The target was bacterial dephospho-CoA kinase.

Target sequence: MKIIGIGGMNGSGKDTVAKYLSEKFGFLNASATEMFLEELKKRGWPPDRESKRKLSAEWRREFGLGVIVDKGVELFNADPKKYKGLAVGSLRNPGEADRVHELGGIMLWVDAEPSIRYERIQKNLAERKGTHVEENKTFEEFLAEEKAEMKHSGDAATLSMGDVKARADITLDNSANVDSFKKTIEKALAAYL

Starting nanobody, numbered sequentially along the chain: QVQLVESGGGLVQTGDSLRLSCAASGRTSSIQLMGWFRQAPGKERELVAAINKDGTYTYYADFAKGRFTISRDNAKNMLYLRMSSLKPEDTAVYYCAAALVWLKDIPASIFDYWGQGTQVTVSS

Predicted complex (target, then binder):
């Protein structure tokens, strides 16, 4: 089983990697974000940051630091001939990245220019139905938050985007258009796919 | 787009040092990896050294280890190759190159952007 774990900067378009692997290469797209949101809905919990943090801590205590990756593997093994591999997206915990490597997989990190990431986030907020966002973060506030998220903790159990990035085997830029990014994905994974 | 312009080549003697420079312009914050390649007449282009965006990864070909140093100044969008203890077999056109991908096993095919090259000639 080929396993590709995916992390990246907020607004980088990292979801495009897992989607492309699914659509073009027959991978199972197992999103960490979707797993959390589905479980929160099942429990009747609000889909906010505090609830996600609480659920993440519960899952790590019960199932270990690689719980998201392991749940993706369970989904794959439910019909193992259906898929050519497993893509686990939205990984924000270095323990998940370590689990990907323990299973013989590779970690991708998706980046883009900060101004482009900011613009993409702002556009997505404006386009969401049923979401009211009366105040958006300034570009300076966005950069400051991002800097805090990228700090290294040195602890695999602690959420740290910087520690996930440090575990990446491949880094990709997605500052241009989607067709250019698909070519970049194919170049990066040529030896692995 | 990204544009790359090399400078600092020339004629030197065996044992001399030389510093190559590469000025990057355009969408430079998209660059994940920069490198130096060289091509001697009648030979294939070969990777000399590479450095990733934040400087946490460097690569040197075996012939460059201990003699060449790659460095990057992101504030100035400059890439450098300091070459010391130069030998006649280092004679080549040296190219600056950039990629939107970084990975540990660096194939030449990931590099999308190339400079025009700068000649380095090392006399006996």
């Amino acid at each position: 089983m080929k396993i590709i774990g995916i992390g990246g900067m907020n607004g980088s378009g990292k979801d495009t990697v897992a989607k492309y692997l699914s659509e073009k290469f027959g991978f199972l797209n197992a999103s960490a974000t979707e797993m959390f949101l589905e479980e929160l809905k099942k429990r009747g919990w609000p889909p906010d940051r505090e609830s996600k943090r609480k659920l993440s801590a519960e899952w790590r205590r019960e199932f270990g630091l690689g719980v998201i990756v392991d749940k993706g593997v369970e989904l794959f093994n439910a019909d193992p001939k259906k898929y050519k591999g497993l893509a686990v997206g939205s990984l924000r915990n270095p323990g998940e990245a370590d689990r990907v490597h323990e299973l013989g997989g590779i970690m991708l990190w998706v980046d883009a220019e900060p101004s482009i990431r900011y613009e993409r986030i702002q556009k997505n907020l404006a386009e969401r139905k049923g979401t009211h966002v009366e105040e958006n973060k300034t570009f300076e506030e966005f950069l400051a938050e991002e800097k805090a998220e990228m700090k290294h903790s040195g602890d695999a159990a602690t959420l740290s985007m910087g520690d996930v990035k440090a575990r990446a085997d491949i880094t990709l830029d997605n500052s241009a258009n989607v067709d250019s990014f698909k070519k970049t994905i194919e170049k990066a994974l040529a030896a692995y796919l | 787009q990204v544009q790359l312009v090399e400078s600092g080549g020339g004629l030197v003697q065996t044992g001399d040092s030389l510093r190559l420079s590469c000025a990057a312009s355009g969408r430079t914050s998209s660059i994940q990896l920069m490198g130096w390649f060289r091509q001697a007449p009648g030979k294939e282009r070969e990777l000399v050294a590479a450095i990733n965006k934040d400087g946490t990864y460097t690569y040197y070909a075996d012939f460059a280890k201990g003699r060449f140093t790659i460095s990057r100044d992101n504030a100035k969008n400059m890439l450098y190759l300091r070459m010391s203890s130069l030998k006649p077999e280092d004679t080549a056109v040296y190219y600056c190159a950039a990629a939107l991908v970084w990975l540990k096993d660096i194939p030449a095919s990931i590099f999308d952007y190339w400079g025009q090259g700068t000649q380095v000639t090392v006399s006996s």

All structures and binding outcomes described here come from computation, not from experiment.

Round 1 made the mutation I110Y in CDR3, and predicted binding was much weaker. The binder's Ile110 had only grazed the target's Lys187, and with tyrosine there the complex could no longer be modelled with confidence. The larger, more rigid side chain may have disturbed the loop, but so slight a contact did not explain the loss.

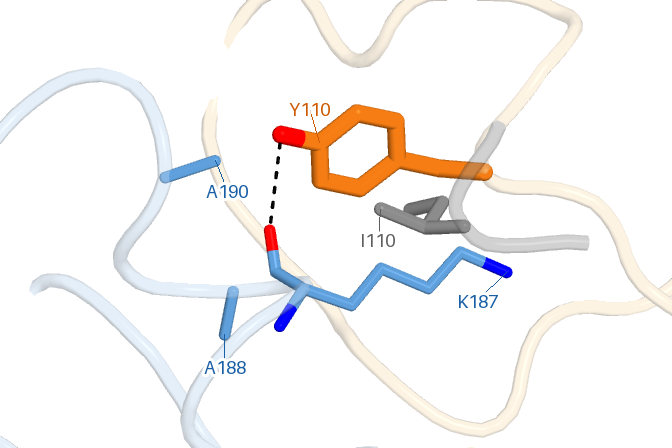
Close-up of I110Y near the target's Lys187, Ala188 and Ala190, with the old side chain in gray, the new one in orange and target residues in blue. In every panel, a dashed line is a polar contact in that particular model; the description keeps to bonds found in a majority of the models.

In round 2, S29R in CDR1 underperformed the starting design in silico. Ser29 had hydrogen-bonded to and packed against the target's Glu113. Arginine kept the packing but lost the hydrogen bond and formed no salt bridge, while the binder's Leu103 gained packing on the target's Ile170. A complementary charge was apparently not enough without the geometry to pair it.

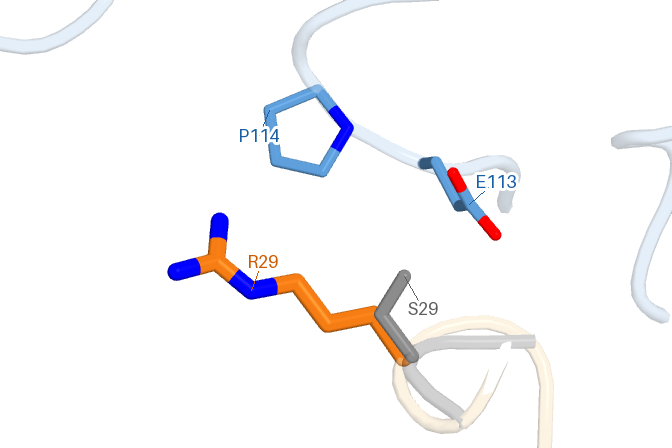
S29R beside the target's Glu113 and Pro114.

Round 3 combined D54G/L103F, which was predicted to diminish binding sharply. Asp54 in CDR2 had formed a salt bridge with the target's Lys165, and Leu103 in CDR3 had brushed its Asp169, Ile170 and Ala188. No reliable pose emerged. Glycine could not supply the charge, and phenylalanine may have fitted poorly, but their effects could not be separated.

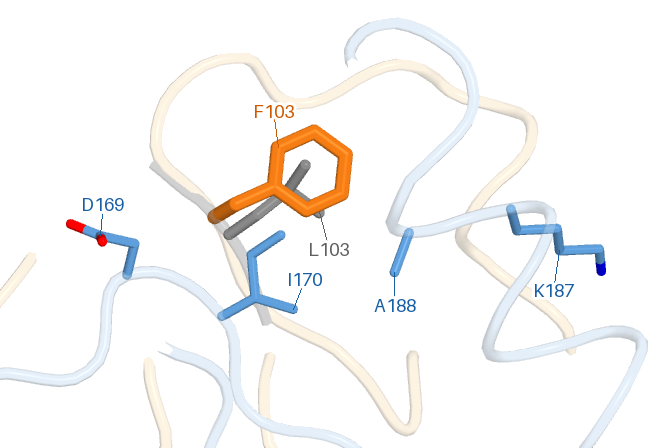
L103F with the target's Asp169, Ile170, Lys187 and Ala188.

With R27S/S109L/I110L in round 4, predicted binding was far weaker. Arg27 in CDR1 had packed and formed a salt bridge with the target's Glu113, and had hydrogen-bonded to the backbone of Ser175. The binder's Ser109 and Ile110 had merely skimmed the target's Lys187. The mutant's placement was uncertain. A short, neutral serine was unlikely to replace arginine's reach and charge, although either leucine could also have contributed.

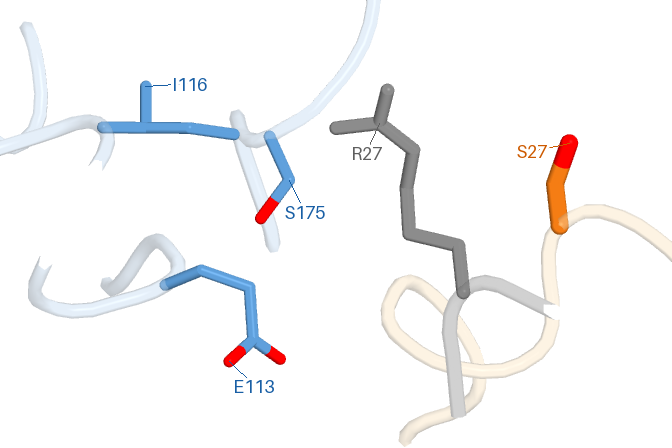
R27S near the target's Glu113, Ile116 and Ser175.

Round 5 tried S29H/L103W, and it underperformed by a wide margin in silico. The pair replaced Ser29, a hydrogen-bond partner of the target's Glu113, and put a large indole where Leu103 had lightly met the target's Asp169, Ile170 and Ala188. No trustworthy complex remained to inspect. This second setback involving an aromatic residue at 103 hinted at limited room there, though neither substitution had been made alone.

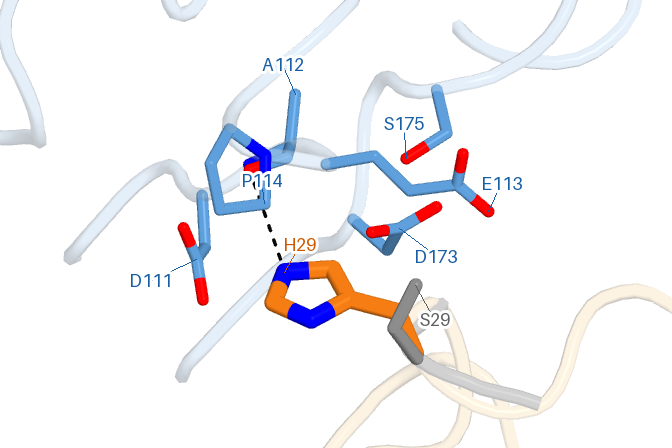
S29H among the target's Asp111, Ala112, Glu113, Pro114, Asp173 and Ser175.

K53D/L100T/W102I, in round 6, was predicted to diminish binding greatly. Lys53 in CDR2 had formed a salt bridge with the target's Asp111. In CDR3, Leu100 and Trp102 had made backbone-to-backbone hydrogen bonds with the target's strand residues Asp173 and Thr171, respectively, and Trp102 had packed on Ile170 and Thr171. The mutant found no dependable binding position. Plausible causes included an acid facing Asp111 and the loss of tryptophan's broad packing surface.

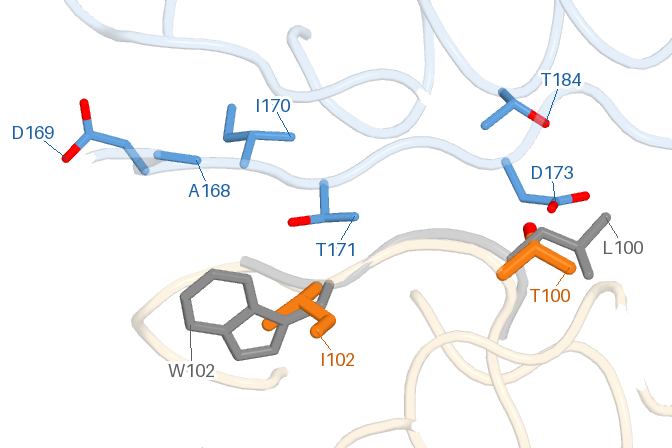
W102I and L100T along the target's Asp169, Ile170, Thr171 and Asp173.

Round 7 introduced R27W/S30G in CDR1, and predicted binding was again much weaker. Tryptophan lacked the charge that Arg27 had paired with the target's Glu113. Glycine lacked the hydroxyl of Ser30, which had hydrogen-bonded to the target's Asp173 and Ser175. The complex could not be placed confidently, suggesting that this acidic patch depended on at least one of those polar partners.

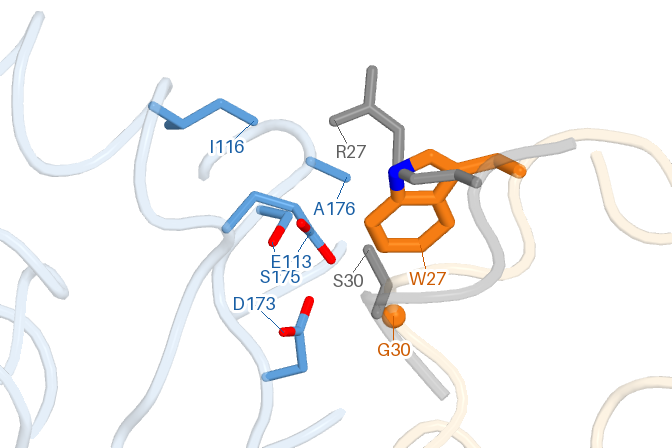
R27W and S30G near the target's Glu113, Asp173 and Ser175.

In round 8, P107R in CDR3 outperformed the starting design in silico and became the best design so far. Pro107 had made no lasting target contact, and arginine only grazed the target's Lys187. Elsewhere, the binder's Leu103 gained packing on the target's Ala188, while Ser29 and Ser30 lost their hydrogen bonds to the target's Glu113 and Asp173. These mixed changes did not clearly explain the gain. Replacing proline may have let CDR3 settle better against the helix bearing Ala188.

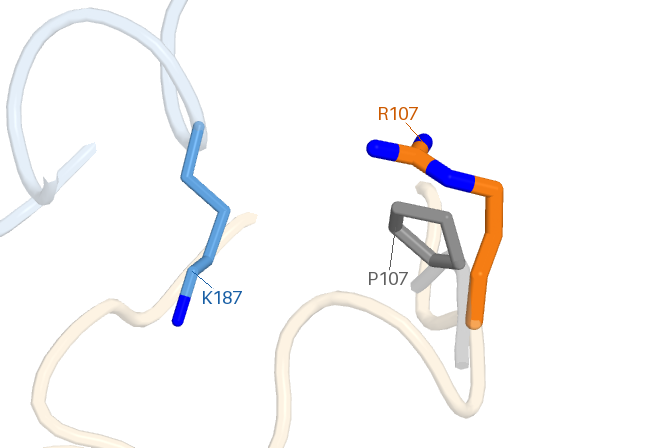
P107R beside the target's Lys187.

Round 9 added S109R, and predicted binding was weaker than for the best design so far. Both serine and arginine made only glancing contact with the target's Lys187, so the contacts offered no explanation. Another positive charge near that lysine and the binder's new Arg107 may have been unfavorable.

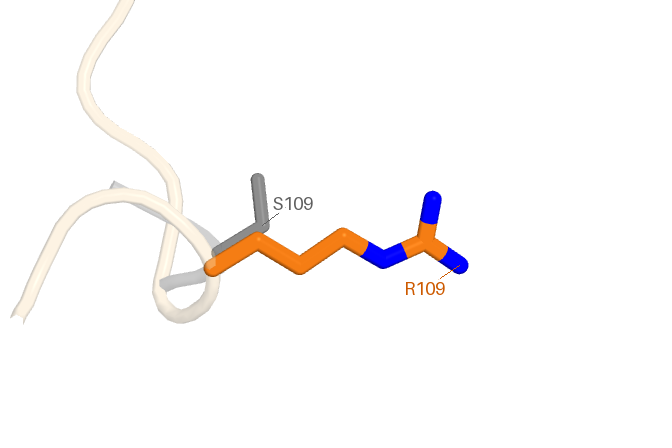
S109R, with no target residue close enough to be drawn.

The round 10 set, S30K/K53R/W102F, underperformed heavily in silico. Ser30 had packed on the target's Asp173, Lys53 had paired with Asp111, and Trp102 had both packed on and backbone-bonded to Thr171. No convincing pose was obtained. Although position 53 stayed positive and position 102 stayed aromatic, all the replacements changed side-chain shape, and any of them could have spoiled the fit.

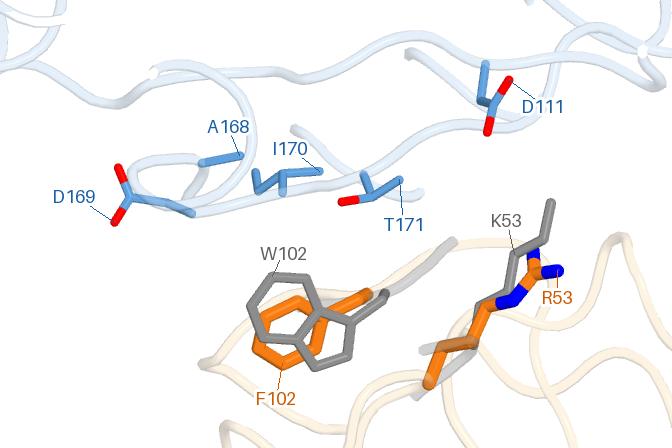
W102F and K53R with the target's Asp111, Asp169, Ile170 and Thr171.

Round 11 brought S29Y/I106P, which was predicted to boost binding greatly, and both mutations entered the best design so far. Ser29 had by then only brushed the target's Glu113 and Pro114. Tyr29 packed across Asp111, Ala112, Glu113 and Pro114 and hydrogen-bonded to Asp111, while the binder's Ser30 formed hydrogen bonds to the target's Asp173 and Ser175. Position 106 in CDR3 had no persistent contact before or after. Tyrosine's flat ring and distal hydroxyl offered the most visible explanation, but proline might also have helped by stiffening its loop.

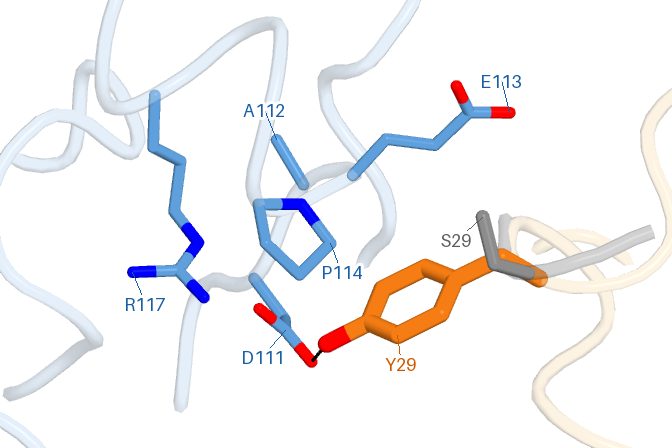
S29Y against the target's Asp111, Ala112, Glu113, Pro114 and Arg117.

In round 12, L103F/S109G left predicted binding far weaker than that of the best design so far. Phe103 packed on the target's Ile170 as well as Ala188, and Gly109 gave up serine's faint contact with Lys187. The binder's Lys104 gained hydrogen bonds to the backbone of the target's Ala166, Ala168 and Asp169. However, the binder lost the Leu100 backbone bond to Asp173, the Gln32 hydrogen bond to Thr171 and the Trp102 packing on Asp169. A bulkier ring or a more flexible loop may have shifted CDR3, trading central contacts for peripheral ones.

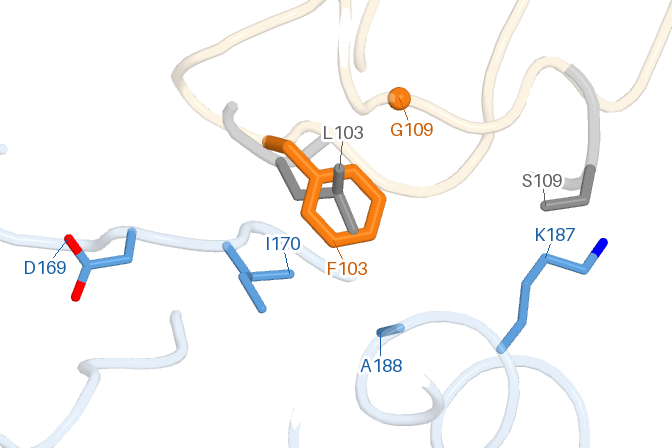
L103F and S109G with the target's Asp169, Ile170, Lys187 and Ala188.

S30L, alone in round 13, was predicted to diminish binding substantially. Leucine packed on the target's Glu113, Asp173 and Ser175 but could not make serine's hydrogen bonds to the latter two. A hydrophobic group probably covered these polar residues without satisfying them. Together with the glycine and lysine variants, this suggested that the site preferred a small hydroxyl-bearing side chain.

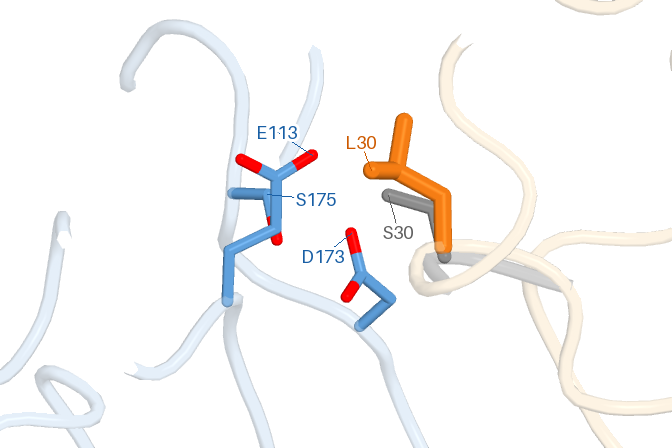
S30L beside the target's Glu113, Asp173 and Ser175.

Round 14 made Q32E/V101A/A108T, which fell far below the best design so far in silico. In CDR1, Glu32 kept glutamine's hydrogen bond and packing with the target's Thr171, but lost packing on Leu172 and brought a negative charge close to Asp111 and Asp173. In CDR3, Ala101 made only light contacts where valine had packed on the target's Leu172 and Ala188, and position 108 stayed out of steady contact. The binder's Lys104 gained a salt bridge with the target's Asp169. Repulsion at position 32 seemed the likeliest cause, though it was not isolated.

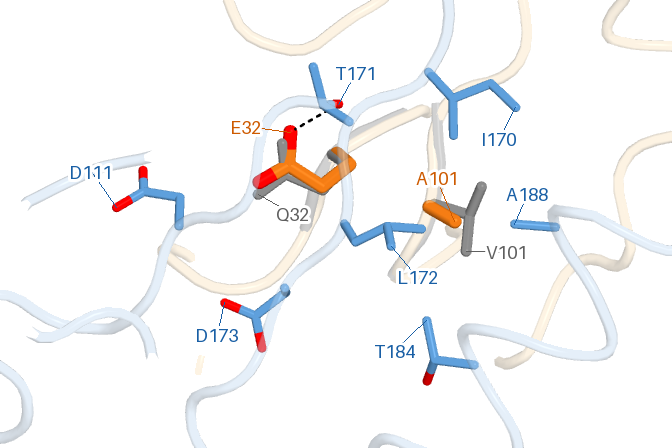
Q32E and V101A near the target's Asp111, Thr171, Leu172, Asp173 and Ala188.

With L33E/V101A/D105N in round 15, predicted binding was stronger, and all three were carried into the best design so far. Positions 33 in CDR1 and 105 in CDR3 had no stable target contact before or after. Ala101 again exchanged valine's packing for light touches on the target's Thr171, Leu172, Thr184 and Ala188. Meanwhile the binder's Gln32 gained packing on Asp173, Leu103 packed on Ile170, and Lys104 formed a backbone-to-backbone hydrogen bond with Asp169. The loops may have seated more closely, but no single mutation could be credited. Alanine at 101 was evidently tolerable here, which strengthened the suspicion of Glu32 in the previous round.

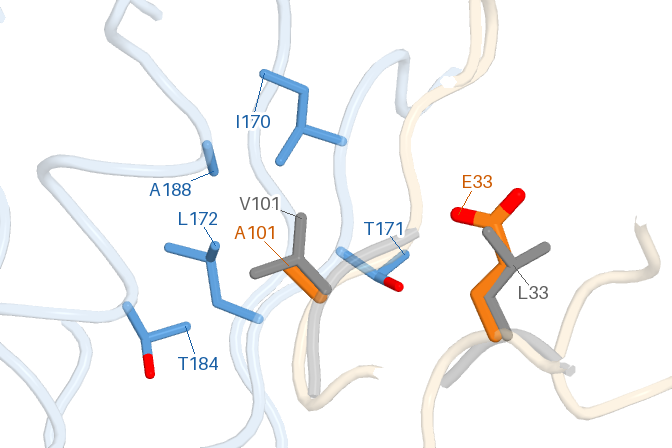
V101A and L33E with the target's Ile170, Thr171, Leu172, Thr184 and Ala188.

Round 16 tested W102F/I110A, and it underperformed the best design so far in silico. Phe102 kept the backbone bond and packing with the target's Thr171 but lost tryptophan's packing on Asp169 and Ile170. Ala110 only skimmed the target's Lys187, on which isoleucine had packed. The binder's Lys104 gained a salt bridge with Asp169, but its Gln32 lost the hydrogen bond to Thr171 and packing on Leu172 and Asp173. The smaller side chains probably left this surface less well covered.

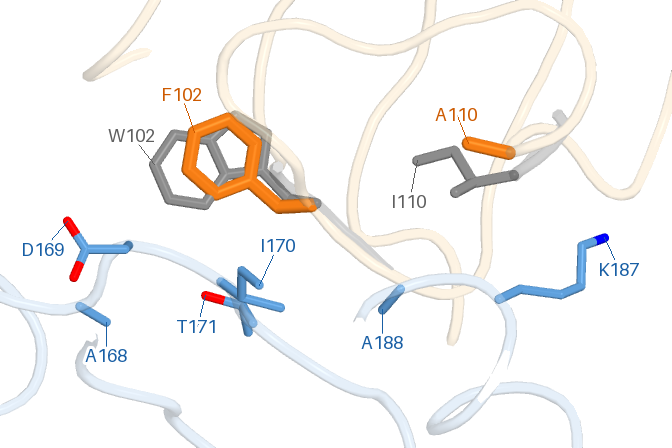
W102F and I110A with the target's Asp169, Ile170, Thr171, Lys187 and Ala188.

The best design overall came from round 15 and carried S29Y/L33E/V101A/D105N/I106P/P107R. Its interface was modelled with confidence, and its predicted binding was far stronger than that of the starting nanobody.

Final sequence: QVQLVESGGGLVQTGDSLRLSCAASGRTYSIQEMGWFRQAPGKERELVAAINKDGTYTYYADFAKGRFTISRDNAKNMLYLRMSSLKPEDTAVYYCAAALAWLKNPRASIFDYWGQGTQVTVSS

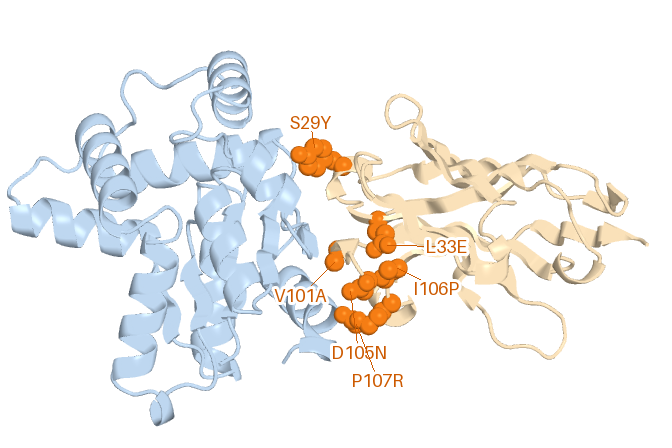
The whole final complex, with the target in pale blue, the binder in pale orange and the side chains that differ from the start as orange spheres.

The predictions favored a binder that laid CDR3 along the target's Asp169 to Asp173 stretch, with backbone hydrogen bonds from Leu100, Trp102 and Lys104. A broad aromatic side chain suited position 102, and leucine at 103 packed on the target's Ile170 and Ala188, while position 101 could be small. At the target's helix, the binder's Arg107 hydrogen-bonded to the backbone of Lys187 and Ala188, and its Ile110 and Asp112 met Lys187 through packing and a salt bridge.

On the acidic patch around the target's Asp111, Glu113 and Asp173, the predictions favored well-placed hydrogen-bond donors: tyrosine at 29 for packing as well as bonding, small serine at 30, neutral glutamine at 32, lysine at 53 to pair with Asp111, and arginine at 27 to reach the Ser175 backbone. Single mutations argued against leucine at 30, arginine at 29 or 109, and tyrosine at 110. Combined mutations argued, less directly, against acids at 32 or 53, aromatic rings at 103, smaller side chains at 102 and replacing Arg27. Extra contacts did not raise predicted binding when they came at the cost of the hydrogen bonds to the target's Thr171 and Asp173.